# Side-chain swaps in an antibody Fv against a heavy-metal-associated domain

Our target was a bacterial heavy-metal-associated domain-containing protein.

Target sequence: METTQLKITGMSCDVCVQHVTKALQNVPGVQQVQVNLQAGTATVQHEGAQPQAMTEAVDEEGYEAQVT

Starting Fv: VH: EVQLVESGGGLVQPGGSLRLSCAASGFTLSAKKMNWVRQAPGKGLEWVGEIKNKYKGGTTHYAESVKGRFTISRDDSKNSLYLQMNSLKTEDTAVYYCARIPIYRGKTEDSPDYGDPWGQGTTVTVSS VL: DIVMTQTPLSLSVTPGQPASISCKSSQSLLELDGKNDLNWVLQKPGQSPQRLIYEASNRLSGVPDRFSGSGSGTDFTLKISRVEAEDVGVYYCMQELELITFGQGTKLEIK

Predicted structure:
């Protein structure tokens, strides 16, 4: 079980959190996703999920993500 | 530089088949949602379908007018998008574009993925 | 499917005068965050389409401020405060709430 932190630009409300959470939950290997709206971060617990898969899943929803 | 180049258009009879290609450069095509859009002569733009990025399983969706006849696919090794068109009708006559049409919710002009690249189009004519 | 209906389908404008294009959707495009999934796209003669406005009212980078979008729910408007020769082309509204659908287009010409 690995943990990856993401910084996410452009989240402003609970709907944004839902978009990001759903996008990350669908990445192969992702087990749990916690999104913090105030901090603009997501914490992803996963088994072998690729960092690029996480950032591109968020990008497809219209936000920008970086691994921290 | 991001570039999309369509090819494979031509003249085909009704009921026939044709496969269009879209070669991408300057970005990894399979990492992005991609679209096909067409424009019949003298008419407006019509969305044909999409393919989601590979991290979302490459799921496809189609306009009702082409559902069951057209199939979108991609080849990661060639960085290319395809549109397989079967059971073609005269109303399928159009210029076909491939395009990256991102959602802008939090994306800014500083993002490397900012912008809507479209190809130049390839012409399909379905005629007896 | 969400149907997008534009009016007028054709518009002829004296340079320097305003222009207004209406777009109506068959379903509300308003999301819970108060944002509308409505875009405006311009196709200039001989060119590929380019997006002008996203989320009903936000200009993309490089789009002149004479272009403004407004509206919410099912009724949307694109306004050009002072039409210039370079604004000639076909304008489409484009929804992205559920897949993508274009309006029929509005051809803008200079008279």
């Amino acid at each position: 079980m690995e943990t990856t932190q993401l910084k996410i630009t452009g989240m402003s409300c609970d709907v944004c959190v839902q978009h990001v959470t759903k996008a990350l939950q669908n990445v192969p290997g992702v087990q749990q996703v916690q999104v913090n709206l105030q901090a603009g971060t997501a914490t992803v617990q996963h088994e072998g999920a690729q960092p690029q898969a996480m950032t591109e899943a968020v990008d497809e929803e219209g936000y920008e993500a970086q691994v921290t | 530089e991001v570039q999309l180049v369509e090819s494979g258009g031509g003249l085909v009879q009704p009921g026939g088949s044709l496969r269009l290609s879209c070669a991408a450069s300057g970005f990894t095509l399979s990492a992005k949602k991609m679209n096909w859009v067409r424009q019949a002569p003298g008419k407006g733009l019509e969305w044909v379908g999409e393919i989601k990025n590979k991290y979302k399983g490459g799921t496809t969706h189609y306009a009702e007018s082409v559902k069951g006849r057209f199939t979108i696919s991609r080849d990661d090794s060639k960085n290319s998008l395809y549109l397989q068109m079967n059971s073609l009708k005269t109303e399928d006559t159009a210029v076909y574009y491939c395009a990256r049409i991102p959602i802008y919710r939090g994306k800014t002009e500083d993002s490397p993925d900012y912008g809507d690249p479209w190809g130049q189009g390839t012409t399909v004519t379905v005629s007896s | 499917d969400i149907v997008m209906t534009q009016t007028p389908l054709s518009l002829s404008v004296t340079p320097g005068q305003p222009a207004s294009i209406s777009c109506k959707s068959s379903q509300s495009l308003l999301e819970l965050d108060g944002k509308n999934d409505l875009n405006w796209v311009l196709q200039k003669p001989g060119q590929s389409p380019q997006r002008l406005i996203y989320e009903a009212s936000n200009r993309l980078s490089g789009v002149p401020d004479r272009f403004s979008g407004s509206g919410s729910g099912t009724d949307f408007t694109l306004k050009i405060s002072r039409v210039e020769a370079e604004d000639v082309g076909v304008y489409y509204c484009m929804q992205e709430l559920e897949l993508i659908t274009f309006g029929q287009g509005t051809k803008l010409e200079i008279k």

Every structure and outcome here was computed, and none came from a measurement.

## The heavy-chain loops and their light-chain neighbours

We began with Y114E in the heavy chain (HC; the light chain is LC, and each is numbered sequentially). With it in place, predicted binding was weaker than for the starting design, our first template. In CDR-H3, Y114 had made no lasting target contact, and the variant could not be placed reliably, so contacts did not explain the loss.

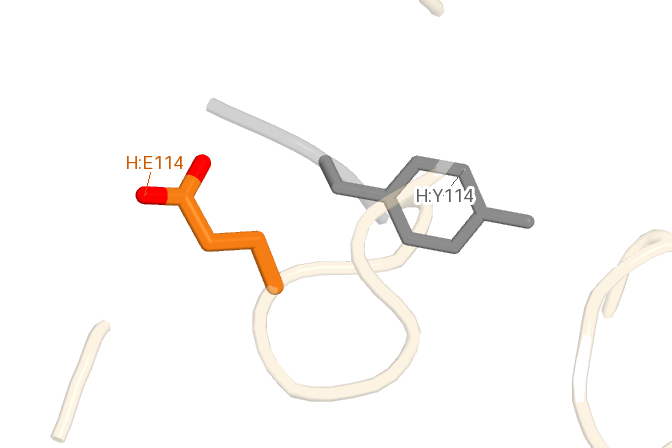
HC Y114E, old side chain gray and new orange, with no target residue (blue in other close-ups) near enough to draw. In every panel, a dashed line is a polar contact in that particular model; some don't hold up in repeat predictions, and the text doesn't count them.

Next came HC N53Y + HC R105D + LC D33M: a predicted loss in affinity. HC N53 had hydrogen-bonded to target E60, and LC D33 had rested against target V15. HC R105 had lain against target H19, G62 and Y63 and formed a salt bridge with E61. No dependable pose emerged. Reversing a charge beside E61 probably hurt, but the swaps were not separated.

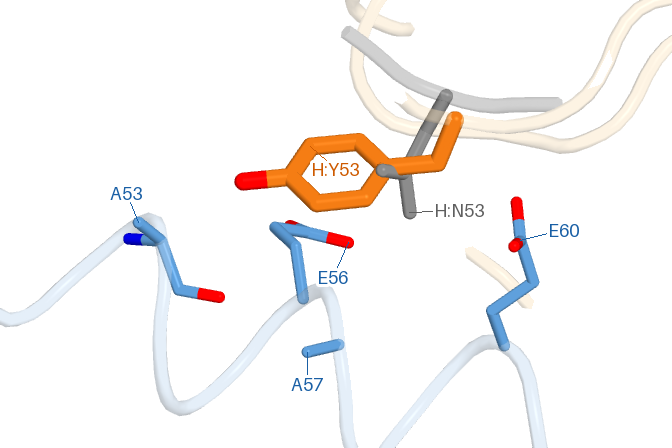
HC N53Y, overlaid on the template's pose, with target A53, E56, A57 and E60.

For HC R105N + HC K107S + LC E31W, affinity was estimated to be lower than the template's. HC R105 and K107 had paired with target E61 and D59 respectively, while LC E31 only grazed target H19. The new arrangement was uncertain, though removing positive charges from beside those acids was a plausible cost.

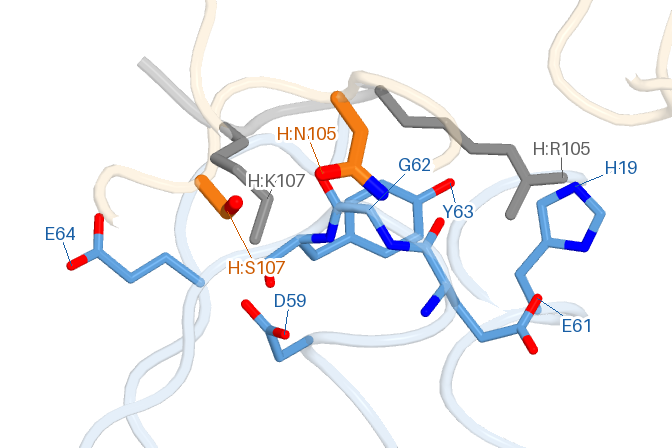
HC R105N + K107S, overlaid on the template's pose, with target H19, D59, E61, G62, Y63 and E64.

With HC P102A + I103T in place, modelled binding was stronger, and this became the template. Neither residue at HC 102 held a steady contact. I103 had leaned on target E61 and G62, whereas the smaller threonine only skimmed D59 through G62. Elsewhere, LC D33 gained a hydrogen bond to target H19, HC Y55 met target Q50, and HC K107 settled against target G62, while HC K33 and N53 lost backbone hydrogen bonds to target E60. Perhaps the loop had reseated, but neither swap could take sole credit.

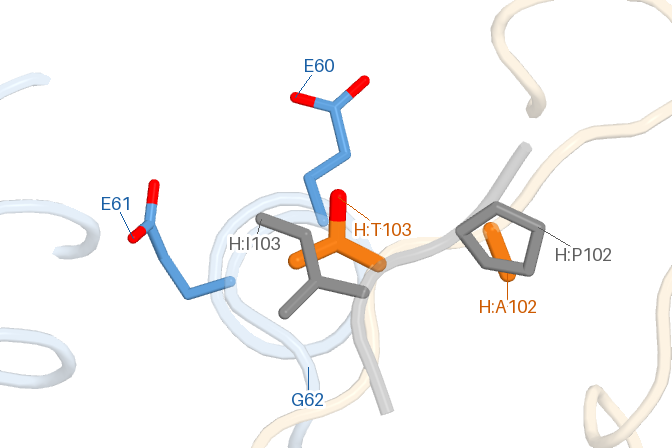
HC P102A + I103T with target E60, E61 and G62.

## CDR-L1 and CDR-H2

The following step, LC D33T, gave a computed loss in affinity. Aspartate had touched target V15 and H19, hydrogen-bonding to the histidine. Threonine sat against target C13 and V15 instead, suggesting that the new contact did not repay the lost bond.

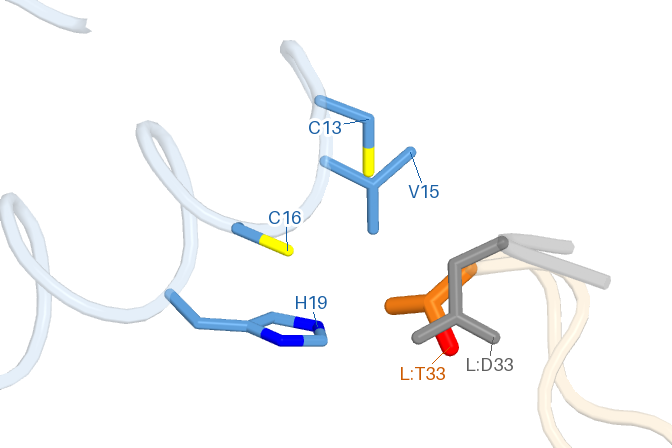
LC D33T, with the template overlaid on the new pose, beside target C13, V15, C16 and H19.

The HC K54E variant's affinity was estimated to be lower than the template's. Neither side chain steadily touched the target, so direct contacts offered no explanation. Because CDR-H2 faced an acidic helix, longer-range repulsion was one possibility.

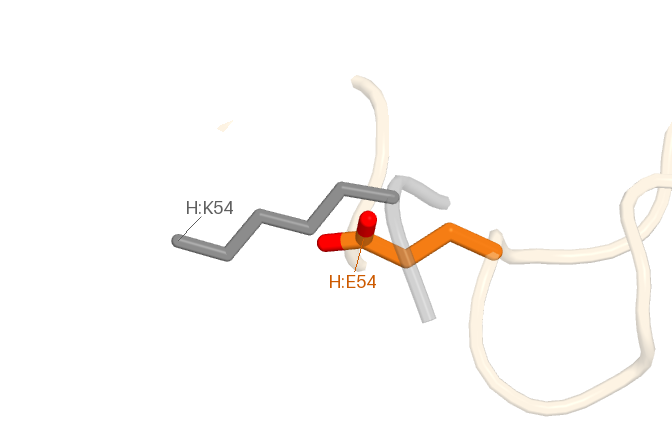
HC K54E, with no target residue near enough to draw.

## Around the target's helices

With HC K32G + T103R in place, predicted binding was far weaker. In CDR-H1, K32 had formed salt bridges with target E56 and D59, while HC T103 had only brushed the surface. No reliable pose was found. Glycine could not keep those bridges, and arginine may have been too bulky, so either could have been responsible.

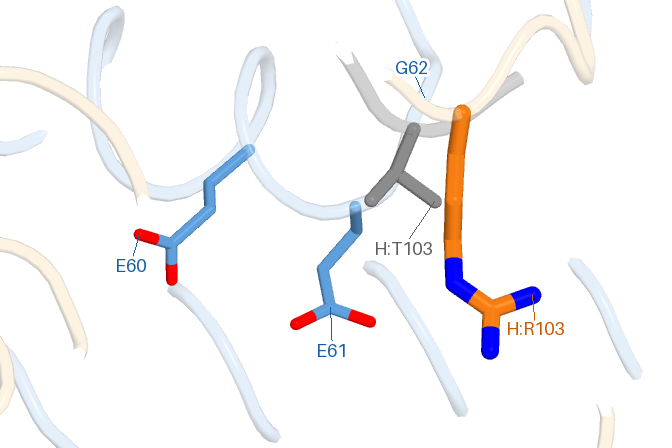
HC T103R with target E60, E61 and G62.

Then came HC K56H + K107N + D113V: a large predicted loss in affinity. The lysines had paired with target E60 and D59 respectively, while HC D113 had sat near the like charges of target E56, D59 and E64. The complex was poorly defined, but losing the lysines plausibly outweighed any relief from removing the acid.

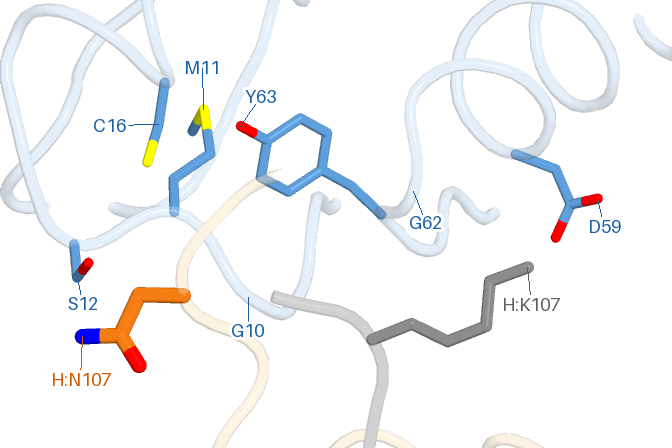
HC K107N, overlaid on the template's pose, with target residues including D59, G62 and Y63.

For LC D33S, estimated affinity was lower than the template's. Serine kept the contact with target V15 but, like threonine, lost H19. That again suggested that a small hydroxyl side chain could not replace the carboxylate's hydrogen bond.

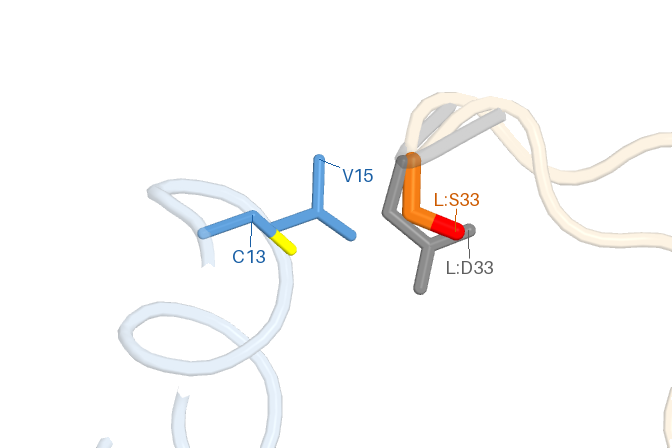
LC D33S, with the template overlaid on the new pose, beside target C13 and V15.

## The strand at target E64, and back to CDR-H2

With HC P112E in place, modelled binding was far weaker. The proline had lightly touched target E64, and the variant had no trustworthy placement. Glutamate may have repelled that acid, or CDR-H3 may have needed proline's rigidity.

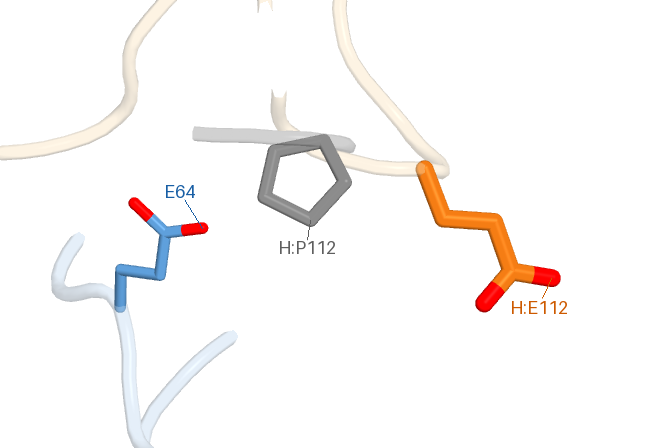
HC P112E with target E64.

The step HC N53Y + HC Y55A + LC D33V brought a large computed loss in affinity. HC Y55 had spread across target Q50, Q52, A53 and E56, a surface alanine was too small to cover. HC N53 and LC D33 had hydrogen-bonded to target E60 and H19 respectively. With no firm pose, we could not divide the blame.

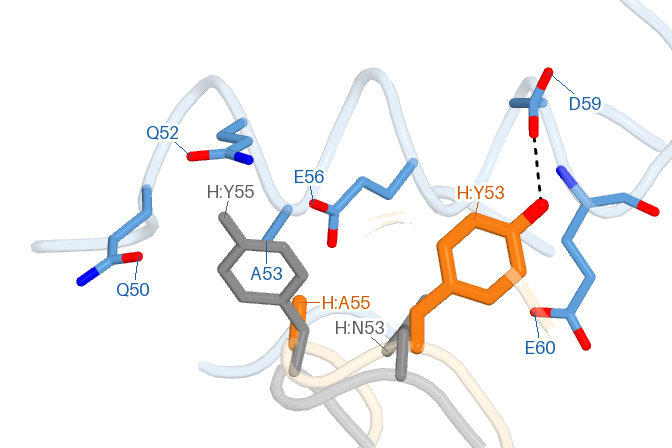
HC N53Y + Y55A with target Q50, Q52, A53, E56, D59 and E60.

The HC Y104F + S111H variant's affinity was estimated to be far below the template's. HC Y104 had scarcely reached target G62, while HC S111 had hydrogen-bonded to target E64. The new geometry was unresolved. Histidine may not have fitted where serine did, though the missing tyrosine hydroxyl could also have mattered.

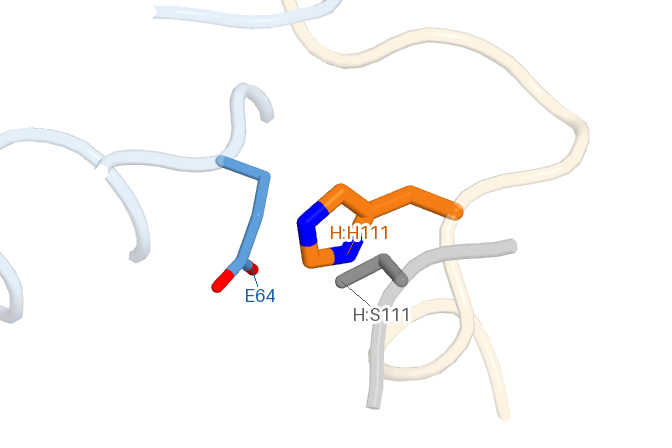
HC S111H, overlaid on the template's pose, with target E64.

## CDR-H3 and the surface around target G62

With HC R105S alone in place, predicted binding was far weaker, and no convincing pose remained. Arginine had lain along target H19, G62 and Y63, bonding to both the side chain and backbone of E61. Serine offered neither that reach nor that charge, which suggested that R105 was an anchor.

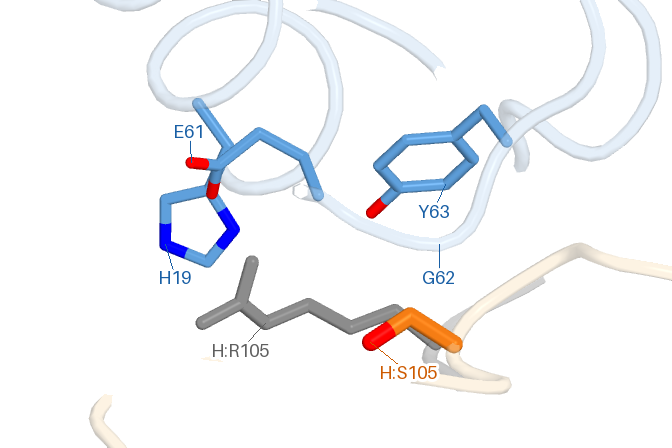
HC R105S with target H19, E61, G62 and Y63.

Next was HC Y55H + R105Q + D113N: a large predicted loss in affinity. The swaps shrank the ring lying on the target's helix, removed the charge paired with target E61, and neutralized an acid near target D59. The pose was uncertain. Losing arginine may have been enough, leaving the other effects unreadable.

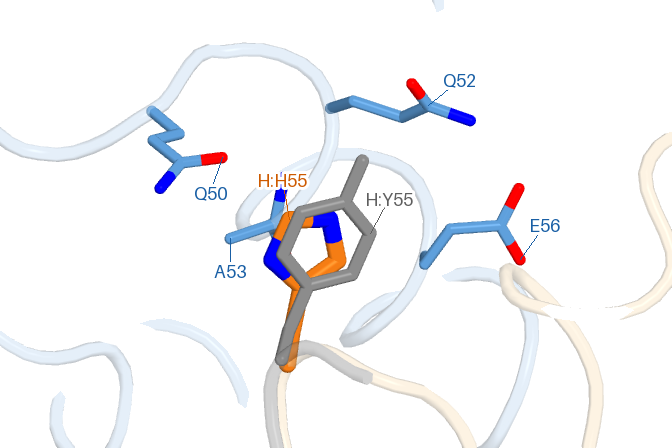
HC Y55H, overlaid on the template's pose, with target Q50, Q52, A53 and E56.

For HC D113G, affinity was estimated to be higher than the template's, and the swap was carried forward. Aspartate had faced target E56, D59 and E64. Glycine merely grazed D59, and HC T103 now rested against target G62. Relief of repulsion was the likely reason, perhaps helped by glycine's size or flexibility. Valine and asparagine had also removed this charge, but their companion swaps could have masked any benefit.

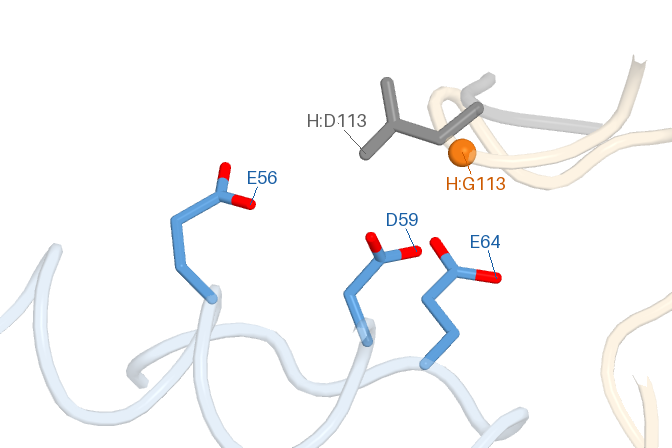
HC D113G with target E56, D59 and E64.

With HC T103L + HC Y114G + LC D33T in place, modelled binding was stronger, giving a new template. Leucine extended the contact at HC 103 from target G62 to E61, while HC 114 still had no steady partner. LC T33 again traded target H19 for C13. Meanwhile, HC K32 shifted a salt bridge from target E56 to E60, HC K33 regained its backbone bond to E60, and HC Y55 reached target P28 but lost its bond to Q52. Since D33T alone had been unfavorable, it may have been a passenger here, though no swap was isolated on this template.

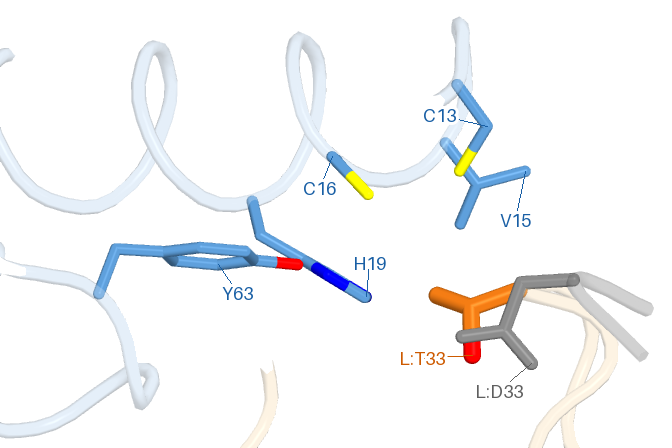
LC D33T, with the earlier template overlaid on the new pose, beside target C13, V15, C16, H19 and Y63.

The HC R105Y variant's affinity was estimated to be far lower than the template's. By now arginine also hydrogen-bonded to target H19, alongside its salt bridge to E61. The tyrosine variant could not be positioned with confidence. Apparently bulk and a hydroxyl were no substitute for a long, positively charged side chain.

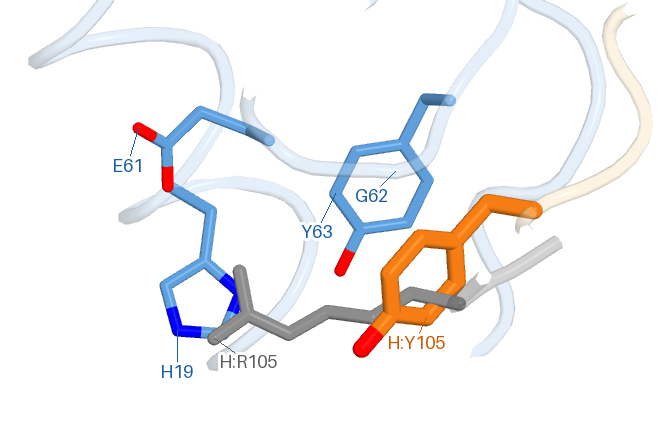
HC R105Y, overlaid on the template's pose, with target H19, E61, G62 and Y63.

## The whole interface

The best design carried HC P102A + I103L + D113G + Y114G together with LC D33T, and was predicted to bind far more strongly than the start.

Its sequence: VH: EVQLVESGGGLVQPGGSLRLSCAASGFTLSAKKMNWVRQAPGKGLEWVGEIKNKYKGGTTHYAESVKGRFTISRDDSKNSLYLQMNSLKTEDTAVYYCARIALYRGKTEDSPGGGDPWGQGTTVTVSS VL: DIVMTQTPLSLSVTPGQPASISCKSSQSLLELTGKNDLNWVLQKPGQSPQRLIYEASNRLSGVPDRFSGSGSGTDFTLKISRVEAEDVGVYYCMQELELITFGQGTKLEIK

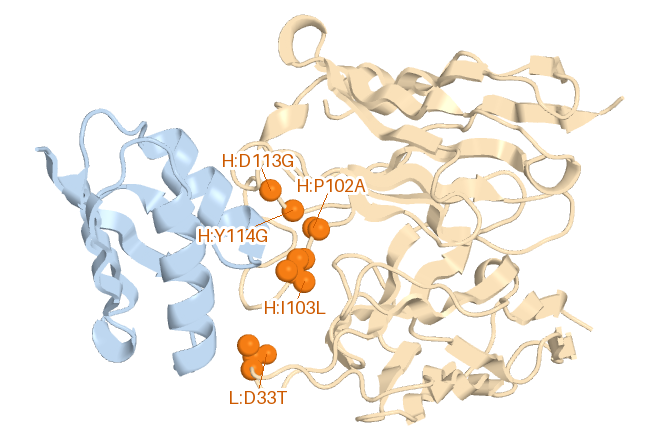
The final complex, target pale blue and binder pale orange, with side chains changed from the start as orange spheres.

So what did this target want? The predictions favored positive charge facing target D59, E60 and E61. The clearest case was arginine at HC 105. Lysines at HC 32, 56 and 107 also formed salt bridges, though they were only replaced in combinations. The backbone of HC 105 to 107 held target G62.

Around that core, the favored design had tyrosine at HC 55 over the helix, leucine at HC 103 against target E61 and G62, serine and proline at HC 111 and 112 beside target E64, and glycine at HC 113. LC L32 and T33 covered target V15, although in single swaps aspartate at LC 33 beat both threonine and serine.

The predictions argued against replacing HC R105, and against acids at HC 54, 112, 113 or 114, even where the side chain made no steady contact with the target.